# Fitting an antibody to the charged strands of a DUF3426 protein

A protein surface rich in charged side chains is already well served by water. A binder must compensate for each polar group it buries, while finding enough nonpolar surface to pack against. Our target, a DUF3426 domain-containing protein from Streptomyces, poses this problem on β-strands where acidic, basic and aliphatic residues lie together.

Target sequence: MSRTRKGPGRRARAAGVVTAAVLALTAGCAEEDVPPDAASAAEEVKEELREIRDGIVATGDVDVRGTEIDDEGRAVAELAVANSGDETDSYAIQVNFHDGNGDLADVVLVTVSSVAPGDTVRATARSHLDLPERTTAEAVMAVRH

The binder is an antibody Fv, numbered sequentially along each chain.

Starting design: VH: QVQLQESGPGLVKPSETLSLTCTVSGFIVGDHEWHWVRQAPGKGLEWLGVINDSGSTDYNTPFTSRLTISVDTSKNQFSLKLSSVTAADTAVYYCARAYLFALAHWGQGTLVTVSS VL: EIVLTQSPDFQSVTPKEKVTITCRASQSVGKYLHWYQQKPDQSPKLLIKHASTLESGIPSRFSGSGSGTDFTLTINSLEAEDAATYYCQQSYKDPSTFGQGTKLEIK

Modelled complex:
């Protein structure tokens, strides 16, 4: 039984290594291009977010509802995305996973297409790595565009 | 062992409030998403609404003015109230627990008949 | 509201045959589509979550596929106990919705 609460302003640590790997994961199996560690994953996701044209910071539109471990040992966080703007926008969301000691364990990018104003939609963030039962998740940055 | 059990009156008069309780064992009710789904006799499944772990609710559009879903953490229960019922509200009512947004655990269902 | 349309509404099938049931969504739901089995006088039972992930304890003759708007539930080598009504459900956008159901009978 896992549950995640929004934490106060946690930020992914910069790794100092720019990784060119393209990573976009949703609820699914791990891809063969898994980043080697959480700091590399964080940097890749931050790079992807920086490249979004005309983006509006929308971290407040994202609610992390809970985190559980799936049958394959991966952490899966349940997100709700509510478009507070006045236009249909797509979302790119950085989700950080923290292990039971509070250490950053993984970072993934979640994308959600074409959310109409006033709509709330659901999405999942799934870790690249097997993570322990006490894993928590936080949506630390979101951009709508 | 996870168990969800619906309870409440099986007969409700028109214009009154239908009130049901789901008793949960095996999970802490405050930690999960809980749904209500109903099924009119011989018909398909109809989603009614959800309450999440923060107490936020979302209701299917036809029910937004009549439906209330709530949680009682002290009794490990969640509840449904549907006001101003008519014969069209006669159905089997199910409570369910979501896991990764899928309804993985269901109660046995309880028939509620709306009749004079 | 996202409408899910199942096909067929009803099918009578011979044991050991392969059965395919489709679910079409009126707009994309990504992979947030789930399949349920309901036998007479029973609660629905989750079979497949997230389009293709088999729920624990469900026989491997059941499988799911698809993403976006078009989804398929497949039963390989149908058994008599598979006579039931099958529902798809989307959990992508509130309000969550179910398909109208597909009733399978065994000849």
């Amino acid at each position: 039984m896992s549950r995640t609460r929004k934490g106060p302003g946690r930020r992914a640590r910069a790794a100092g290594v720019v990784t060119a790997a393209v990573l976009a994961l949703t609820a699914g199996c791990a891809e063969e291009d898994v980043p080697p560690d959480a700091a590399s994953a964080a940097e890749e996701v931050k790079e992807e977010l920086r490249e979004i044209r005309d983006g509006i910071v929308a971290t407040g539109d994202v609610d992390v509802r809970g985190t559980e471990i799936d049958d394959e040992g991966r952490a899966v966080a349940e997100l709700a995305v509510a478009n507070s703007g006045d236009e249909t926008d797509s979302y790119a969301i950085q989700v950080n996973f923290h292990d039971g000691n509070g250490d950053l364990a993984d970072v993934v990018l979640v994308t959600v297409s074409s959310v109409a104003p006033g709509d709330t939609v659901r999405a999942t963030a799934r870790s690249h790595l097997d993570l322990p039962e006490r894993t928590t998740a936080e949506a630390v940055m979101a951009v709508r565009h | 062992q996870v168990q969800l059990q619906e309870s409440g009156p099986g007969l409700v008069k028109p214009s009154e409030t239908l009130s049901l309780t789901c008793t949960v064992s095996g999970f802490i009710v405050g930690d999960h998403e809980w749904h209500w789904v109903r099924q009119a006799p011989g018909k398909g499944l109809e989603w009614l609404g959800v309450i999440n772990d923060s107490g936020s609710t979302d209701y299917n559009t036809p029910f937004t003015s009549r439906l209330t879903i709530s949680v009682d953490t002290s009794k490990n229960q969640f509840s449904l109230k549907l006001s101003s019922v008519t014969a069209a509200d006669t159905a089997v009512y199910y409570c369910a627990r979501a896991y990764l947004f899928a309804l993985a655990h269901w109660g046995q269902g309880t028939l509620v008949t709306v009749s004079s | 509201e996202i409408v899910l349309t199942q096909s067929p509404d009803f099918q009578s099938v011979t044991p050991k045959e392969k059965v395919t049931i489709t679910c079409r969504a009126s707009q994309s739901v990504g992979k947030y589509l789930h399949w349920y089995q309901q036998k007479p006088d029973q609660s629905p039972k989750l079979l497949i979550k997230h389009a293709s992930t088999l729920e624990s304890g469900i026989p491997s003759r059941f499988s799911g596929s698809g993403s976006g708007t078009d989804f398929t539930l497949t039963i390989n080598s149908l058994e008599a106990e598979d006579a039931a009504t099958y529902y798809c459900q989307q959990s992508y956008k509130d309000p969550s919705t179910f398909g109208q159901g597909t009733k399978l009978e065994i000849k």

All structures and binding effects here are computed, and none has been checked by experiment. We rank a series of mutants, each made from and compared with the best design so far, the incumbent.

## 1. Heavy-chain Asn52Ser

Should the binder carry Asn52Ser, its affinity is predicted to rise. With asparagine at this CDR-H2 position, the antibody cannot be placed reliably on the target. With serine it takes up a defined pose, in which the new residue just grazes target Arg65. So faint a contact hardly explains the gain, and the smaller side chain may simply fit more easily. This mutant becomes the incumbent.

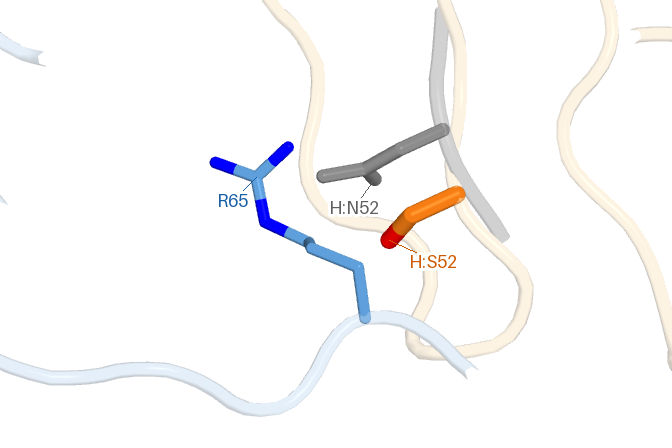
Heavy-chain Asn52Ser beside target Arg65, with the old side chain gray, the new one orange and the target blue. Throughout, dashed lines are the polar contacts of just the one model drawn; the description keeps to bonds found in a majority of the models.

## 2. Light-chain Tyr92Met

The predicted verdict on Tyr92Met is greatly reduced binding. In CDR-L3, the tyrosine rests against target Val121 and shares a backbone-to-backbone hydrogen bond with target Arg122. The mutant has no dependable pose. Methionine offers the same backbone groups, so the ring probably helps hold them in register. Tyrosine stays.

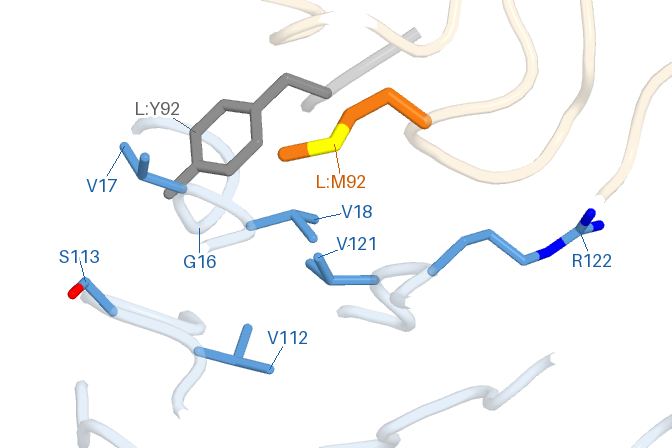
Light-chain Tyr92Met, with target residues including Val121 and Arg122.

## 3. Heavy-chain Ser52Arg

The Ser52Arg mutant is modelled as a much weaker binder than the incumbent. Serine's light touch on target Arg65 gives way to an uncertain placement of the whole antibody. Bulk is a likely cause, perhaps compounded by bringing two positive charges together. The mutation is dropped.

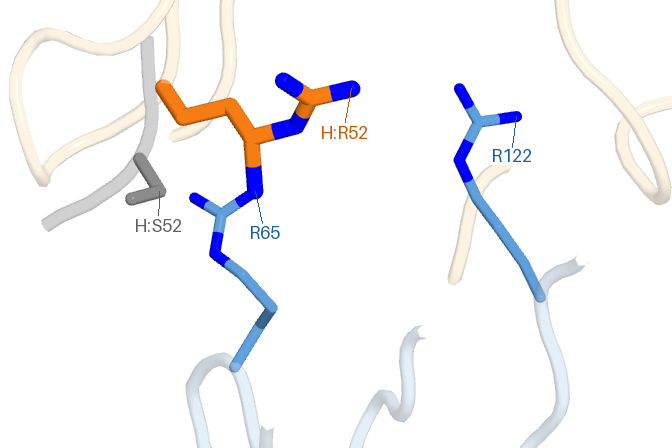
Heavy-chain Ser52Arg with target Arg65 and Arg122.

## 4. Heavy-chain Ser54Arg

Should the binder carry Ser54Arg, its affinity is expected to hold roughly steady. This CDR-H2 serine only brushes target Arg3, whereas arginine lies against target Val64 and hydrogen-bonds to the backbone of target Ala137. The cost of ordering and desolvating a long side chain may cancel those contacts. The incumbent stands.

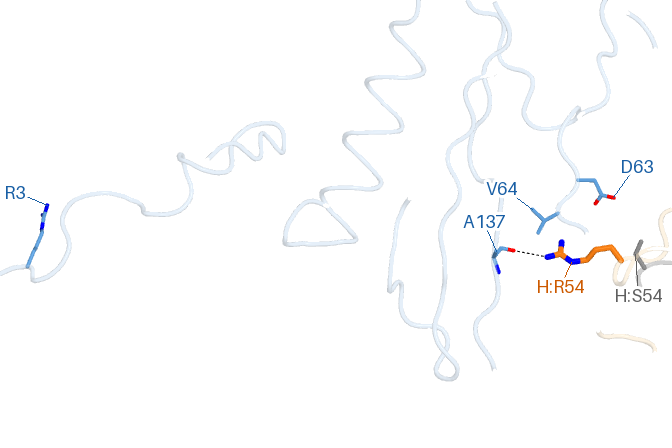
Heavy-chain Ser54Arg with target Arg3, Asp63, Val64 and Ala137.

## 5. Heavy-chain Ser52Gly

The computed verdict on Ser52Gly is greatly improved binding. Glycine, like serine, scarcely reaches target Arg65, so the changes lie with its neighbours. Heavy-chain Glu33 now packs against that arginine and is no longer close to the like charge of target Glu78. Heavy-chain Asp53 gains a backbone-to-backbone hydrogen bond with target Arg65, and heavy-chain Ser54 hydrogen-bonds to target Asp63.

Removing the side chain plausibly gives CDR-H2 the room or flexibility to settle against the strand. Glycine is carried forward.

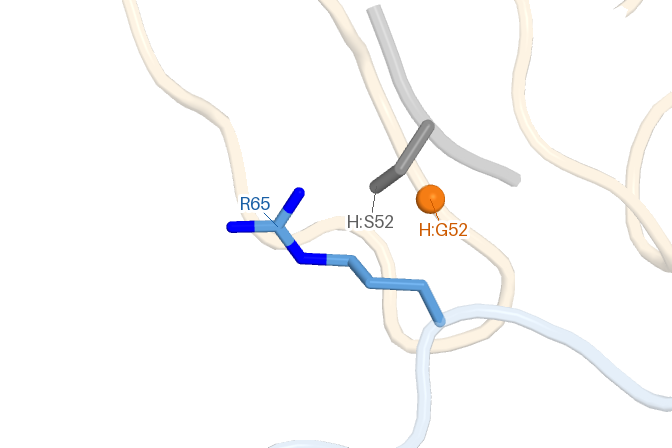
Heavy-chain Ser52Gly beside target Arg65.

## 6. Heavy-chain Gly52Asp

The Gly52Asp mutant is predicted to bind far more weakly than the incumbent. Aspartate packs against target Arg65 and forms a salt bridge with it, but the pose shifts. Heavy-chain Asp53 loses its backbone bond to that arginine, and heavy-chain His32 its hydrogen bond to target Glu68. Heavy-chain Glu33 gives up its packing on target Arg65 and again approaches target Glu78. New packing of light-chain Tyr32 on target Ala123 does not compensate.

Space appears to matter more here than complementary charge, and glycine remains.

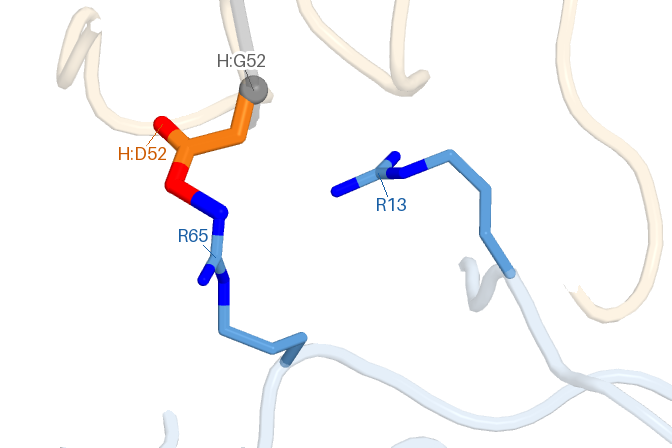
Heavy-chain Gly52Asp with target Arg13 and Arg65, the old binder laid onto the new pose.

## 7. Heavy-chain Leu100Asn

Should the binder carry Leu100Asn, its predicted affinity falls sharply. This CDR-H3 leucine packs against target Glu68 and Val76, while its backbone hydrogen-bonds to target Glu78. Asparagine keeps only the hydrogen bond. The pose moves, and the backbone link between heavy-chain Asp53 and target Arg65 disappears. Because the two side chains are similar in size, the loss of nonpolar surface is the likely cause. Leucine is retained.

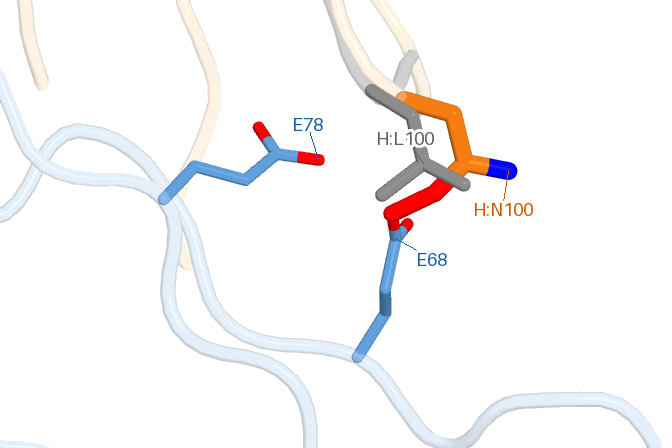
Heavy-chain Leu100Asn with target Glu68 and Glu78, the old binder superposed on the new pose.

## 8. Heavy-chain Asp58Glu

The modelled verdict on Asp58Glu is essentially unchanged binding. Either acid forms a salt bridge from CDR-H2 to target Arg65, and the flexible partners presumably absorb the extra methylene. The incumbent keeps aspartate.

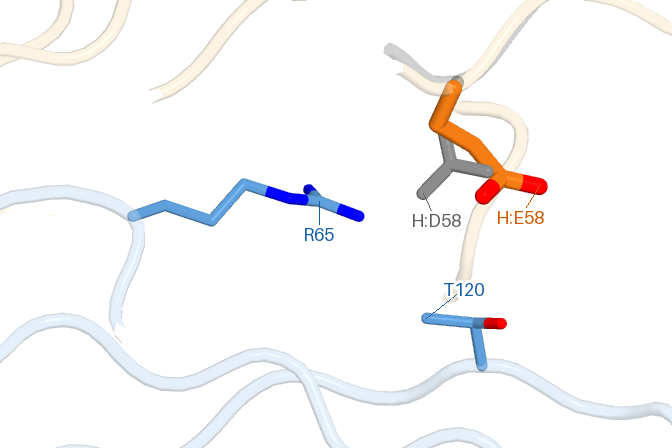
Heavy-chain Asp58Glu with target Arg65 and Thr120.

## 9. Heavy-chain Arg97Leu

The Arg97Leu mutant is expected to be a weaker binder than the incumbent. Arginine in CDR-H3 forms a salt bridge with target Glu68, whereas leucine makes no persistent contact with the target. Heavy-chain His32 picks up packing against that glutamate, apparently too little to replace the ion pair. Arginine stays.

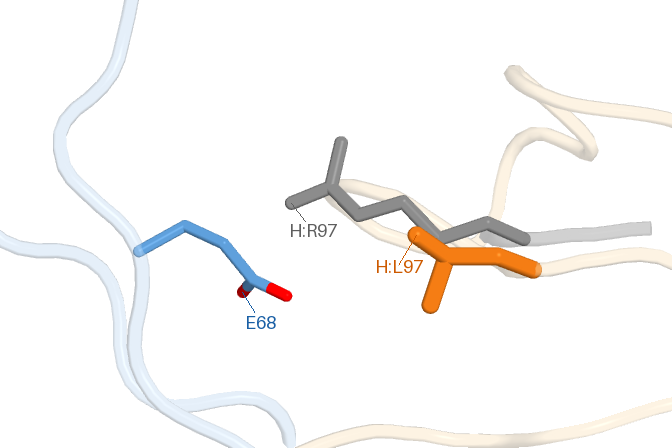
Heavy-chain Arg97Leu with target Glu68.

## 10. Light-chain Lys93Pro

Should the binder carry Lys93Pro, its computed affinity drops steeply. The CDR-L3 lysine lies along target Asp119 and Val121 and pairs its charge with the aspartate. With proline, no convincing pose emerges. Proline removes the charge and constrains the backbone between two residues that hydrogen-bond to the target strand, and either effect could be responsible. The incumbent is unchanged.

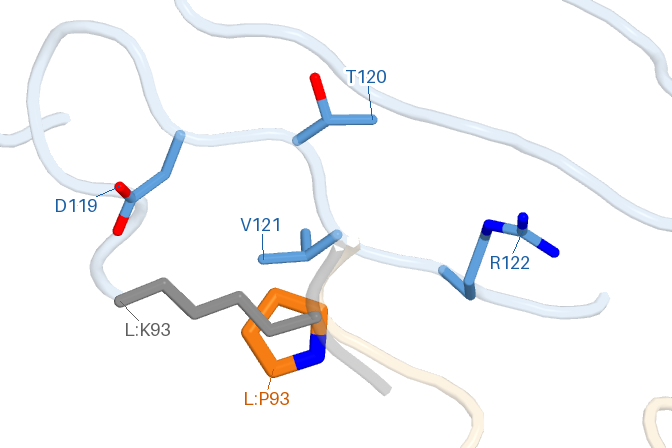
Light-chain Lys93Pro laid onto the earlier design's pose, with target Asp119, Thr120, Val121 and Arg122.

## 11. Heavy-chain Asp53Val

The predicted verdict on Asp53Val is much improved binding. Valine preserves the backbone bond to target Arg65 and adds packing against target Arg65 and Gly66. In CDR-H1, heavy-chain Ile28 and Asp31 now meet target Arg134, the aspartate also forming a salt bridge. Salt bridges are lost elsewhere, from heavy-chain Glu33 to target Arg65 and from light-chain Asp94 to target Arg122.

Valine favors an extended backbone and is cheaper to bury than a carboxylate, which may explain why the trade pays. This mutant becomes the incumbent.

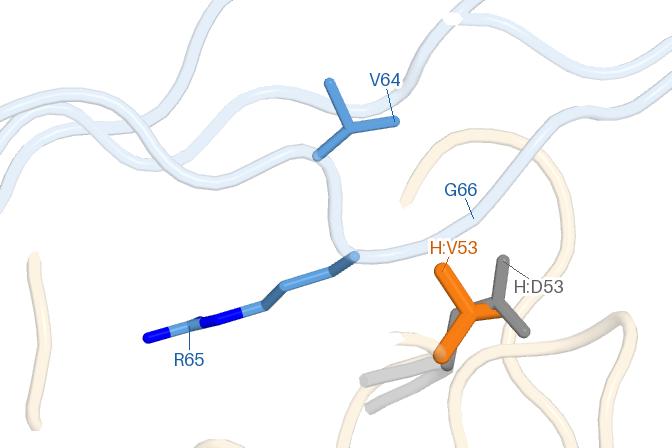
Heavy-chain Asp53Val with target Val64, Arg65 and Gly66.

## 12. Heavy-chain Asp31Tyr

The Asp31Tyr mutant is about level with the incumbent in modelled binding. Tyrosine surrenders the salt bridge to target Arg134 but still packs there, reaches target Thr136, and makes a backbone-to-backbone hydrogen bond with target Thr67. Heavy-chain His32 also gains packing against target Glu68. Gains and loss seem to balance, and aspartate is kept.

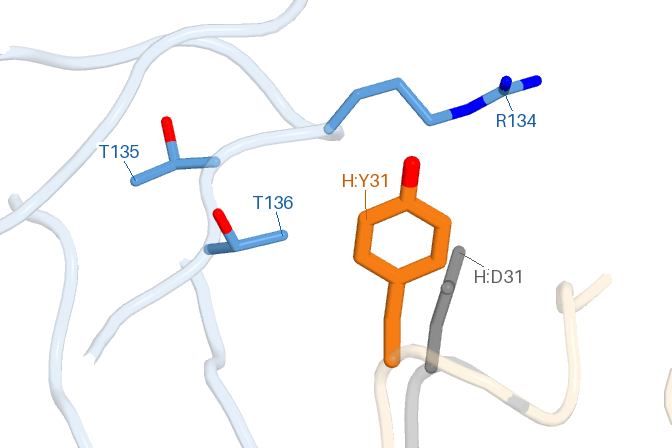
Heavy-chain Asp31Tyr with target Arg134, Thr135 and Thr136.

## 13. Light-chain Asp94Trp

Should the binder carry Asp94Trp, its affinity is predicted to fall a long way. This CDR-L3 aspartate joins two stretches of the target, forming a salt bridge with Arg65 while packing and pairing backbones with Thr120. The mutant has no well-defined pose. The indole cannot replace the charge and may be too large for the space. Aspartate remains.

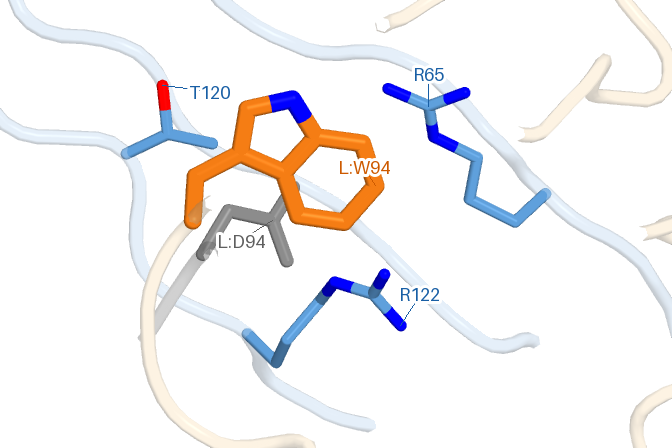
Light-chain Asp94Trp with target Arg65, Thr120 and Arg122.

## 14. Light-chain Tyr32Phe

The computed verdict on Tyr32Phe is little or no change in binding. The CDR-L1 tyrosine skims target Arg122, Ala123 and Thr124, and phenylalanine skims only the arginine. The hydroxyl therefore seems to contribute little. The mutation is not carried forward.

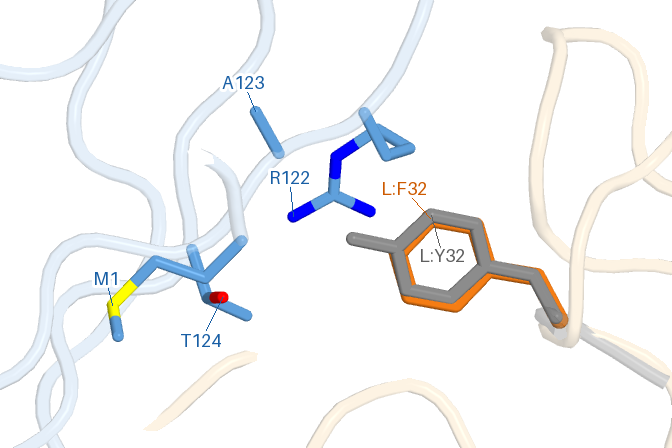
Light-chain Tyr32Phe with target residues including Arg122, Ala123 and Thr124.

## What this target wants from a binder

The best design of the series carries heavy-chain Asn52Gly + Asp53Val. It has a confidently modelled interface and is predicted to bind far better than the start.

Final design: VH: QVQLQESGPGLVKPSETLSLTCTVSGFIVGDHEWHWVRQAPGKGLEWLGVIGVSGSTDYNTPFTSRLTISVDTSKNQFSLKLSSVTAADTAVYYCARAYLFALAHWGQGTLVTVSS VL: EIVLTQSPDFQSVTPKEKVTITCRASQSVGKYLHWYQQKPDQSPKLLIKHASTLESGIPSRFSGSGSGTDFTLTINSLEAEDAATYYCQQSYKDPSTFGQGTKLEIK

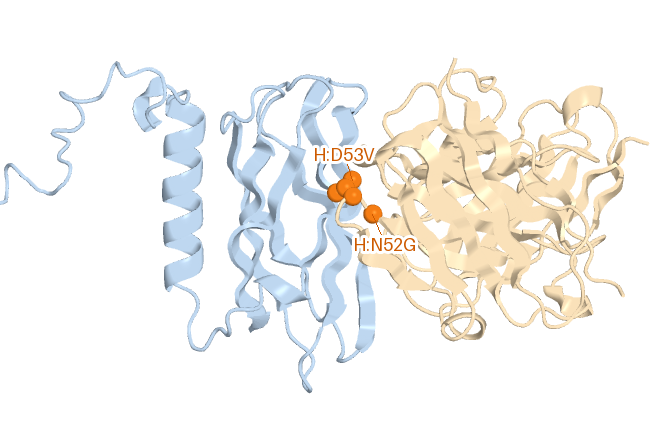
The final complex, with the target pale blue, the binder pale orange and side chains that differ from the start as orange spheres.

The predictions favor backbone pairing with two target strands, through CDR-H2 at target Arg65 and through CDR-L3 at target Thr120 and Arg122. On the heavy chain, they prefer glycine at 52, a compact nonpolar valine at 53, a hydrophobic leucine at 100, and a positive charge at 97 facing target Glu68. Heavy-chain Tyr99 and Phe101 add aromatic packing, although no mutant tests them. On the light chain, the preferred residues are an aromatic tyrosine at 92, lysine at 93 for target Asp119, and aspartate at 94 for target Arg65.

The models allow either acid at heavy-chain 58 and tolerate the substitutions tried at heavy-chain 31 and 54 and light-chain 32. They argue against bulk at heavy-chain 52, even when it brings a salt bridge, and against polarity at heavy-chain 100. In the light chain, they disfavor methionine at 92, proline at 93 and tryptophan at 94.